Redesigning a minibinder against a SnoaL-like protein

Our target was a SnoaL-like domain-containing protein from Sordariomyceta: MSSSPYPTKARIREIFAHLAVGDPVAFYAHVADDVDWTIMGSHALSGRYTDKATLTSKATSRTGGLFEGPVKMRIVDVIGGEVEEWAVVEMALDGICKNGLVYNNTYSWSTRWQNGKIVQVRAYLDGLILNRALAENEDKS

We started from this minibinder: SDDKIEFNPFNSLYDKNGRLYKVYVVDDNGKVYFLVVYKKDGKYYYQEADFDKLYKIVKEILS

Co-folded model of the target and the binder:
């Protein structure tokens, strides 16, 4: 019976379920400290981050700041994985920003896996609604 | 130079009793940690954490 060093689709869904229930801390436990995470596009959050702490402080926290409650990213599909190191996780955020703006965004994250952890991400999303949501709802520090 | 402490929202969550916790990611001149904040009886309480400690705190809040 052959085995793969890469996670099954079921395992990937298990890990991403943490984001679906609004528990990013549990999700990030499965992300390598030195992850290579590129937020794709030309919007306000776009950029490349090569460590988990900087990613959270400079980028992903800004999405969390748009809402009063937890951010829940519903899993739409998991494509690939199992016999290969890359898997695409498609998600949707069906949210309402602090100011009442309907924030229905869609995400496609190309994820690369080693030793059961995410080591690389190319994260695609709708930058148009994101830029508007940031402009209208982001607290400045 | 940027000799300051930055606070950015990271997550918001409710415990089973409806108490709101706000989690901030703090960047103190490149030192990154988390601050978990809640309000009780008109006063604010906070707790600092790295990722491992934050995982434990959040698990307790959601239990």
């Amino acid at each position: 019976m052959s085995s793969s060093p890469y996670p099954t689709k079921a395992r990937i869904r298990e890990i991403f379920a943490h984001l679906a229930v609004g528990d990013p801390v549990a999700f990030y436990a499965h992300v390598a400290d030195d992850v290579d995470w590129t937020i794709m596009g030309s919007h306000a959050l776009s950029g490349r981050y090569t460590d988990k702490a900087t990613l959270t402080s400079k980028a992903t926290s800004r999405t969390g700041g748009l809402f009063e409650g937890p951010v829940k990213m519903r899993i739409v599909d998991v494509i690939g994985g199992e016999v290969e190191e890359w898997a695409v996780v498609e998600m949707a955020l069906d949210g309402i920003c602090k100011n009442g703006l309907v924030y229905n965004n869609t995400y496609s994250w190309s994820t690369r896996w080693q030793n059961g952890k995410i080591v690389q991400v190319r994260a695609y999303l709708d930058g148009l609604i994101l830029n508007r949501a940031l402009a209208e709802n982001e607290d400045k520090s | 130079s940027d000799d300051k402490i930055e606070f950015n929202p990271f997550n918001s969550l409710y415990d089973k009793n409806g108490r709101l916790y706000k989690v901030y990611v703090v960047d103190d001149n490149g030192k990154v940690y988390f601050l978990v904040v809640y309000k009780k009886d008109g006063k604010y309480y906070y707790q600092e954490a790295d990722f491992d400690k934050l995982y434990k705190i959040v698990k307790e809040i959601l239990s």

Every structure and every change in binding described here was predicted by computer, not measured.

The first step, F7L+N8T+D27E+F34Y, weakened the modelled interaction. On the binder's strands, N8 had donated a hydrogen bond to the backbone of target S57, and D27 had formed a salt bridge with target K58. Even conservative swaps alter a side chain's reach, which may have mattered, but the variant had no reliable placement to inspect. The starting design remained the baseline, our best so far.

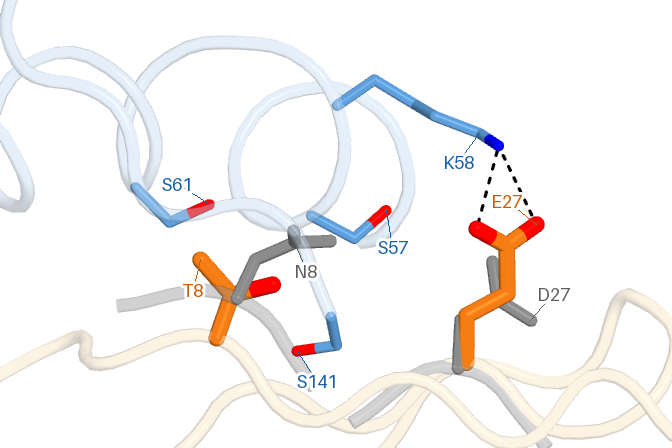
Binder swaps D27E and N8T near target S57, K58 and S61, with old side chains gray, new ones orange and target residues blue. Dashes in these pictures mark polar contacts in a single prediction; some don't hold up in repeat predictions, and the text doesn't count them.

E6Q+N11D+L54K+V58Y was also expected to be a weaker binder. Binder E6 had paired with target K58, N11 had rested against target P24, and the helix residues L54 and V58 had met target V25. Putting charges beside those nonpolar target residues was plausibly costly, though the new arrangement was uncertain.

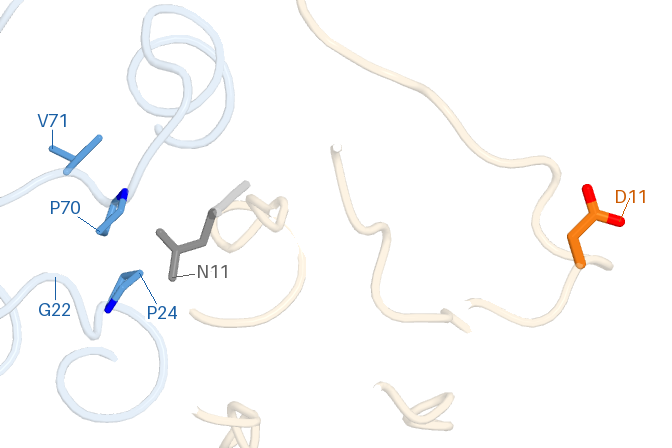
Binder swap N11D, overlaid on the baseline pose, near target G22, P24 and P70.

With E6G+Y14H+L20I+L54A, the modelled interaction again got weaker, and no clear binding mode emerged. Binder Y14 and L20 had made no consistent contact. Alanine at 54 offered less surface to target V25, and glycine at 6 may have loosened the binder's first strand.

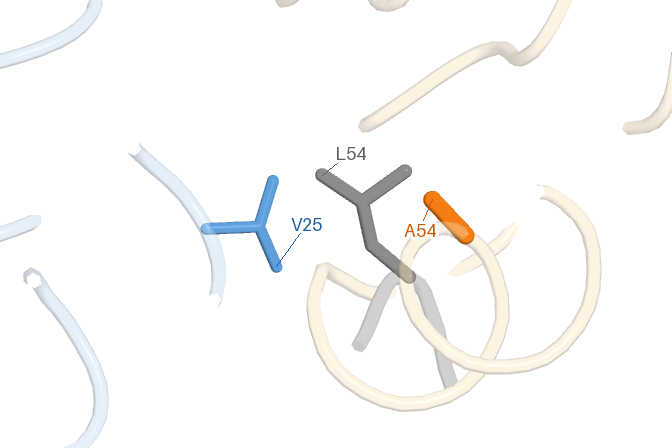
Binder swap L54A, overlaid on the baseline pose, beside target V25.

F10L+N11Q+F34Y+Y55V made the modelled interaction much stronger and became the baseline. Binder N11 had simply leaned on target P24, whereas the longer Q11 lay along target D23, P24 and V25, hydrogen bonding to D23 and the backbone of V25. On the third strand, Y34's added hydroxyl turned a glancing contact with target T56 into a hydrogen bond.

Meanwhile, binder L10 traded the phenylalanine's contacts with target P24, Y28, T56 and S61 for T60, and V55 on the helix kept target V25 while exchanging A26 for A29. The new hydrogen bonds offered a likely explanation, but no swap was tested alone.

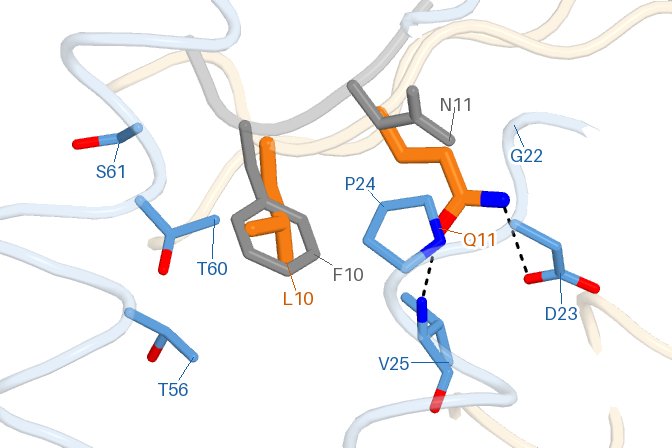
Binder swaps F10L and N11Q with target D23, P24, V25, T56 and T60.

Next came S12Y, which was expected to be a stronger binder and was kept. On the first strand, serine had reached only target G69. Tyrosine spread along the target's E68, G69 and P70 loop and hydrogen bonded to the backbone of F67. A broad ring with a polar tip apparently suited this loop, even though binder N8 lost its bond to target S57 and met G65 instead.

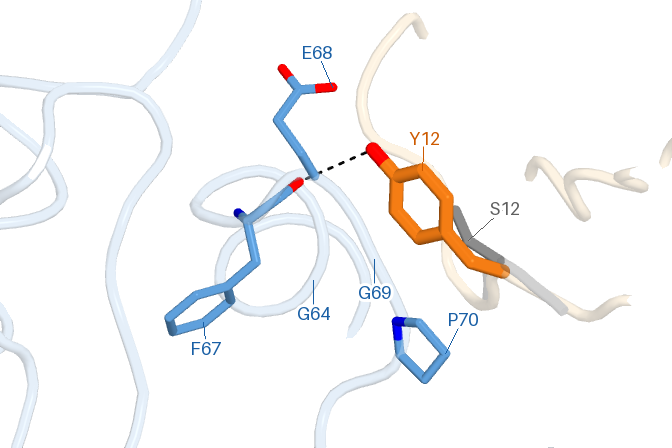
Binder swap S12Y beside target F67, E68, G69 and P70.

The modelled interaction strengthened further with F7M+P9V+V32I+K53E, our next baseline. Binder I32, slightly larger than valine, retained target A53 and added S57, and the salt bridge from binder E6 to target K58 reappeared. V9 only grazed the target, as proline had, while binder positions 7 and 53 stayed out of steady contact. A snugger fit at 32 may have helped, but the credit belonged to the set.

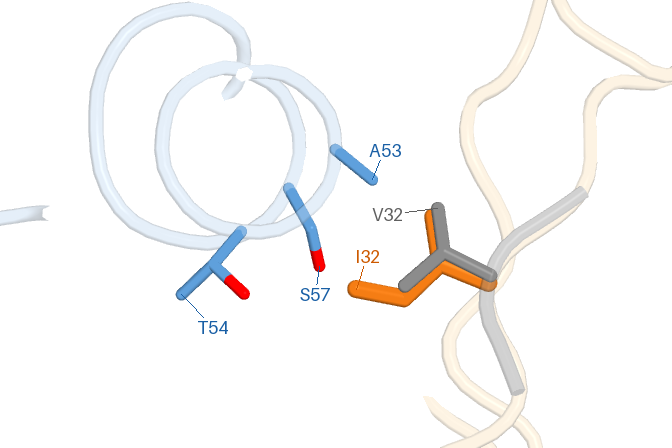
Binder swap V32I with target A53, T54 and S57.

E6F+V25S+F51N+L54F was expected to be a far weaker binder, and it could not be placed with confidence. Binder F51 had nestled among target V25, Y28, A29 and K52, while the binder's own V25, on its second strand, had covered target T56 and S57. Making both polar probably sacrificed useful hydrophobic packing.

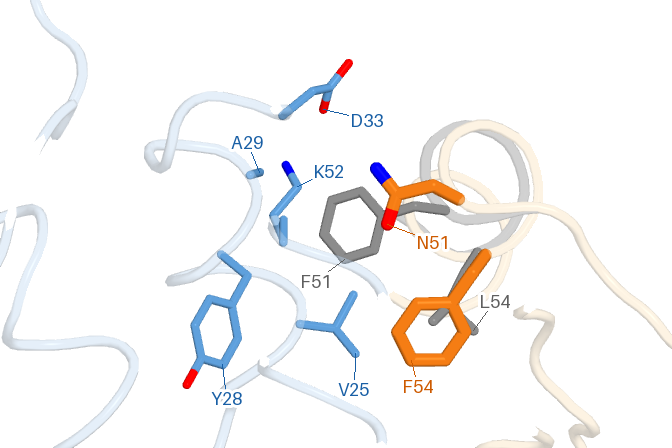
Binder swaps F51N and L54F, overlaid on the baseline pose, near target V25, Y28, A29 and K52.

Q11M+Y12W+D27E+I32E sharply weakened the modelled interaction too, leaving the geometry unresolved. Methionine could not reproduce binder Q11's hydrogen bonds, tryptophan lacked Y12's hydroxyl, and glutamate put a charge where I32 had met target A53 and S57. Any of these could have contributed.

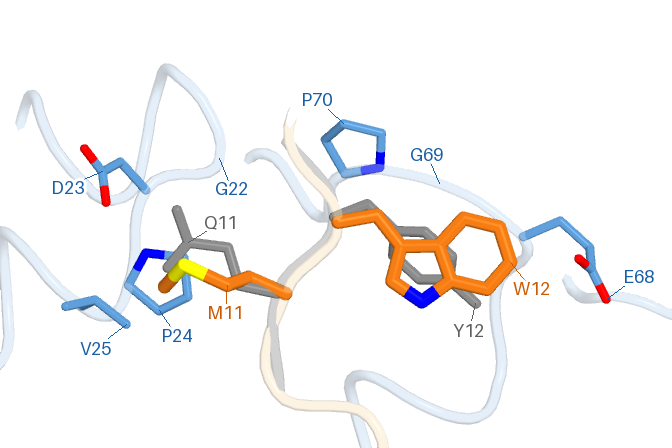
Binder swaps Y12W and Q11M, overlaid on the baseline pose, near target D23, P24, E68 and P70.

After N8L+L10R+D27H+F51I, predicted binding was again much weaker. Binder N8 and L10 had sat against S61 and T60 on a target helix, perhaps an awkward place for a long, charged arginine. The step also removed the acid facing target K58 and the ring at binder position 51. No trustworthy structure was available to separate these effects.

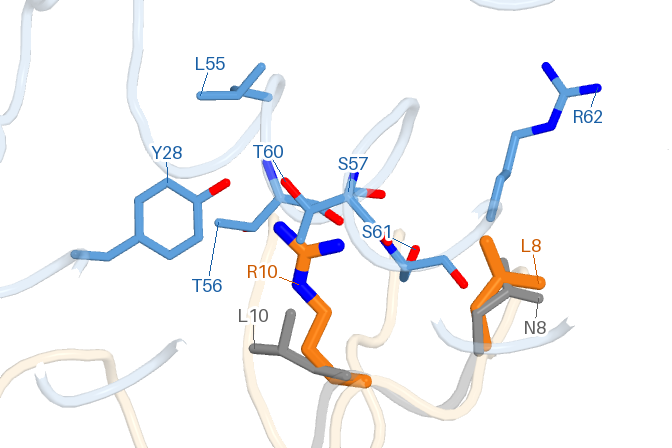
Binder swaps L10R and N8L, overlaid on the baseline pose, near target T56, T60 and S61.

The lone binder swap V25A made the modelled interaction far weaker, with no dependable pose. Valine had lain against target T56 and S57. Trimming it may have removed support that this particular baseline needed, though those contacts hardly explained so large a drop.

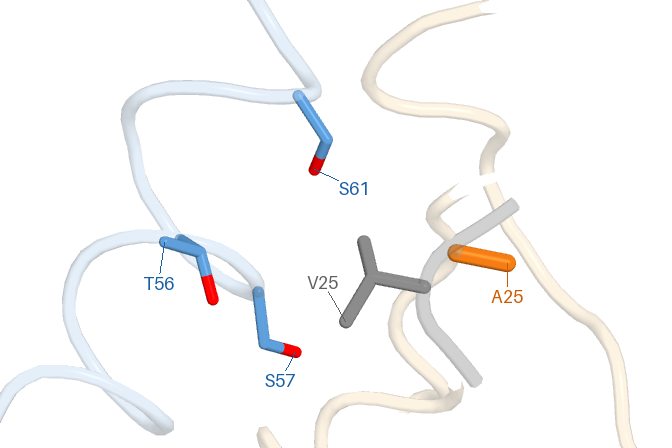
Binder swap V25A, overlaid on the baseline pose, near target T56, S57 and S61.

Q11K+V25I+D27E+L62V was likewise expected to bind far more weakly. Lysine at binder position 11 might seem a natural partner for target D23, but unlike glutamine it cannot both donate and accept hydrogen bonds. With other swaps present and the placement uncertain, that remained only a possible cause.

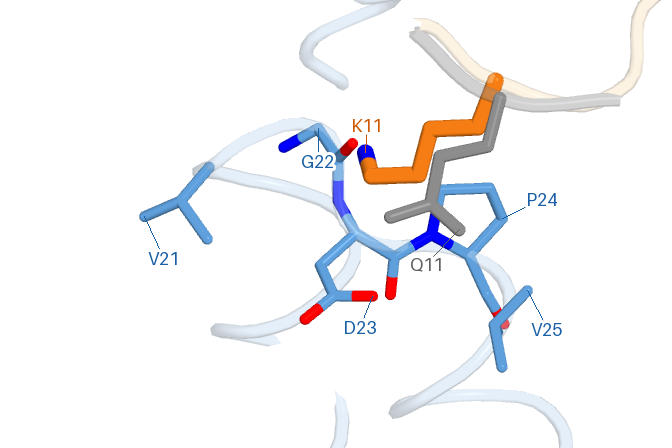
Binder swap Q11K, overlaid on the baseline pose, beside target D23, P24 and V25.

With L10M+Q11H+D27G+F51L, the modelled interaction got much weaker and the binder shifted. M10 met target T56 instead of T60, and H11 touched target P24, V25, Y28 and T56 without glutamine's hydrogen bonds. Binder G27 and L51 held no steady contact, and both the salt bridging to target K58 and Y12's bond to target F67 disappeared. New contacts, including a backbone hydrogen bond from binder V9 to target S61, evidently did not compensate.

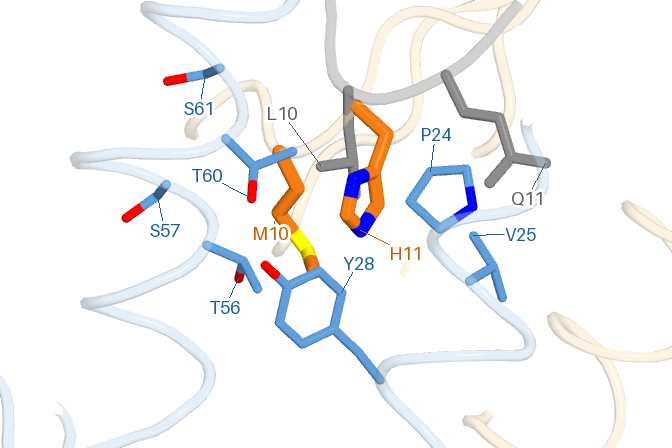
Binder swaps Q11H and L10M with target P24, V25, Y28, T56 and T60.

N8Q+I32L+L54G+V58I brought another large fall in predicted binding, and no convincing complex. Glycine removed binder L54's side chain from beside target V25 and may have destabilized the binder's helix, although the subtler swaps also altered interface residues.

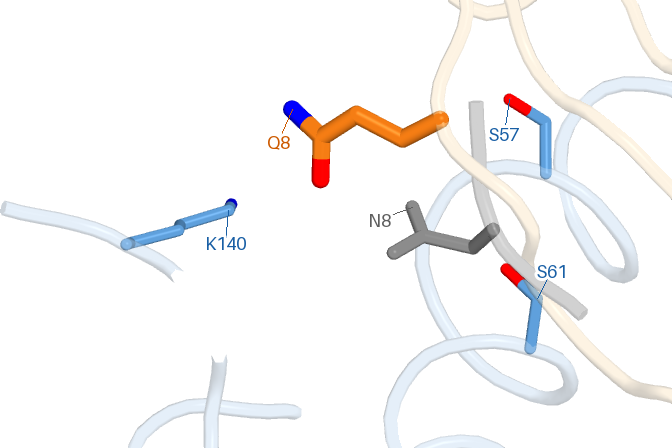
Binder swap N8Q, overlaid on the baseline pose, near target S57 and S61.

E6K alone left the modelled interaction about the same, so the baseline stood. The salt bridge from binder E6 to target K58 vanished, and lysine found no lasting partner. That bridge therefore seemed dispensable, perhaps because binder D27 still paired with the same lysine.

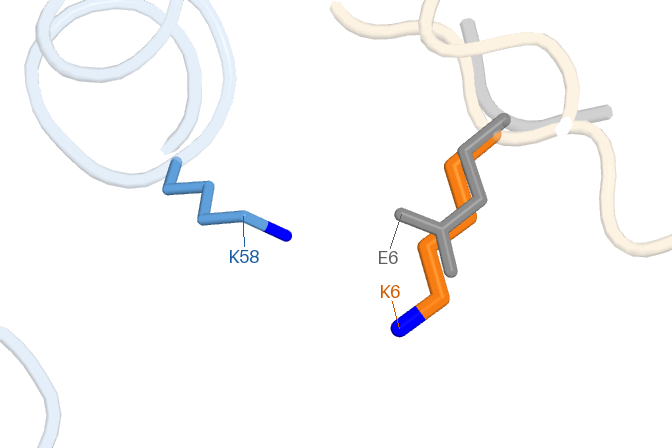
Binder swap E6K near target K58.

V9L+Y12S+L20K+V25A was also expected to bind about as well as the baseline, and was not kept. Binder S12 retained only target G69, and A25 only target S57. In return, L9 settled against target G64 and G65, while K20 and N8 hydrogen bonded to the backbones of target E68 and S57, respectively. Gains may have balanced losses, and V25A, so damaging alone, was tolerated here.

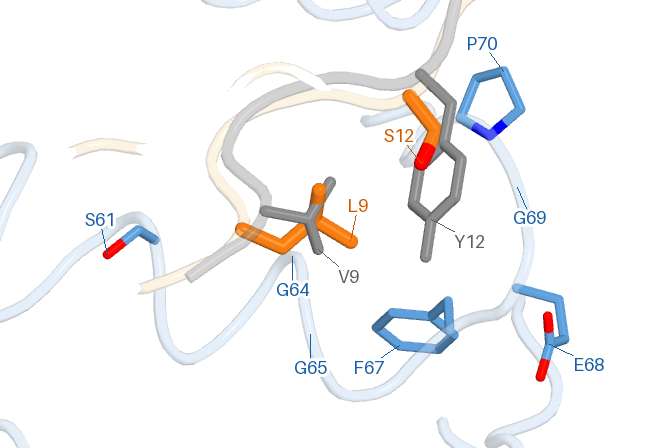
Binder swaps Y12S and V9L with target G64, G65, F67 and G69.

E6K+V25A+E48K+L62K strengthened the modelled interaction and became the baseline. On the binder's helix, L62 had only brushed target D23, whereas K62 formed a salt bridge with it. Binder K6 and K48 had no steady partners, and A25 again kept target S57 but lost T56. The new bridge was a plausible contributor, though never isolated. Since E6K alone had been neutral and V25A alone harmful, single swaps proved a poor guide to the combination.

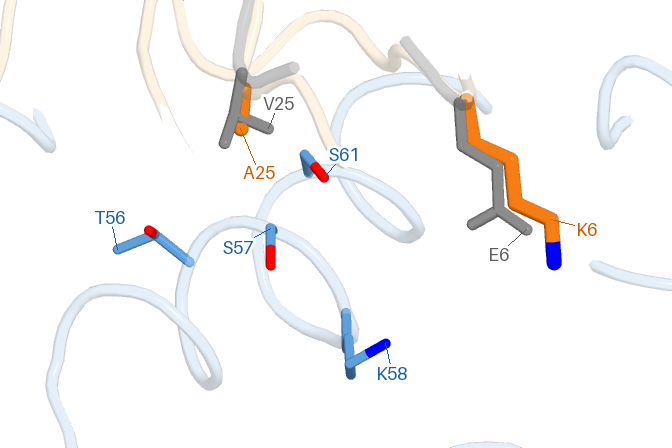
Binder swaps V25A and E6K with target T56, S57 and K58.

V9Y was expected to be a much weaker binder and was dropped. Binder V9 had skimmed target S61, G64 and G65. Tyrosine pressed against G65, but binder Y12 lost its hydrogen bond to the backbone of target F67. Leucine had been tolerated here alongside other swaps, so the larger ring may have disturbed the neighboring fit.

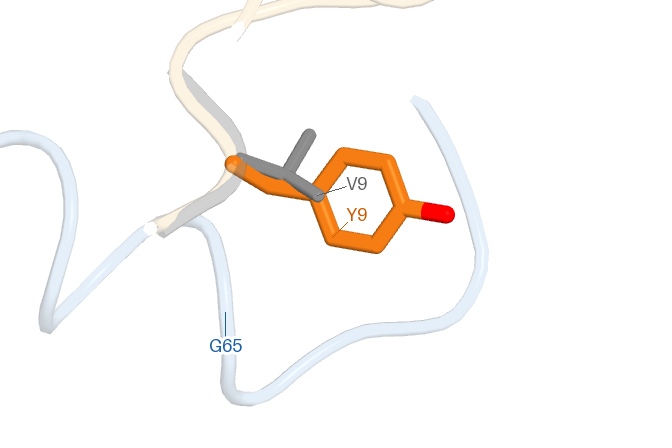
Binder swap V9Y beside target G65.

The best design overall was thus the one reached with E6K+V25A+E48K+L62K. It had a confidently predicted interface and was expected to be a far stronger binder than the start: SDDKIKMNVLQYLYDKNGRLYKVYAVDDNGKIYYLVVYKKDGKYYYQKADFDELVKIVKEIKS

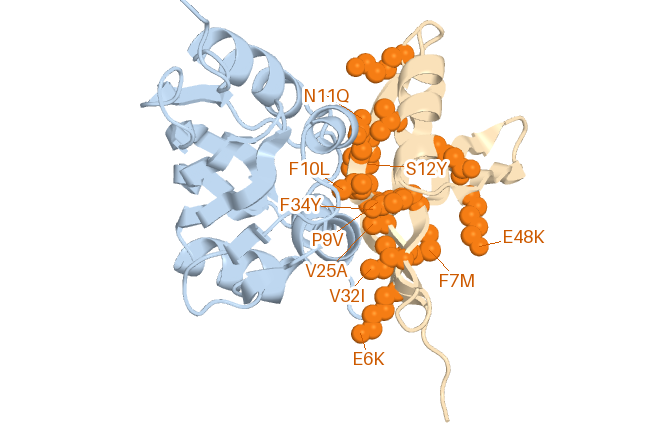
The whole final complex, with the target pale blue, the binder pale orange and side chains changed from the start as orange spheres.

So what did this target want? On the binder's strands, the predictions favored side chains that could both pack and hydrogen bond: Q11 for target D23 through V25, Y12 for the target's F67 to P70 loop, and Y34 for target T56. They favored aliphatic L10 and I32 against the target's helical surface, and a hydrophobic binder helix face of F51, L54, V55 and V58 around target V25 and A29. Binder D27 and K62 supplied opposite charges for target K58 and D23, while the acid at binder position 6 was optional.

The predictions argued against tyrosine at binder position 9, and accepted alanine at binder position 25 only alongside other swaps. Every step that replaced binder D27, F51, L54, V58 or the established Q11 also lowered predicted binding. Those swaps always came in groups, so these residues looked worth preserving, though none was shown to be essential alone.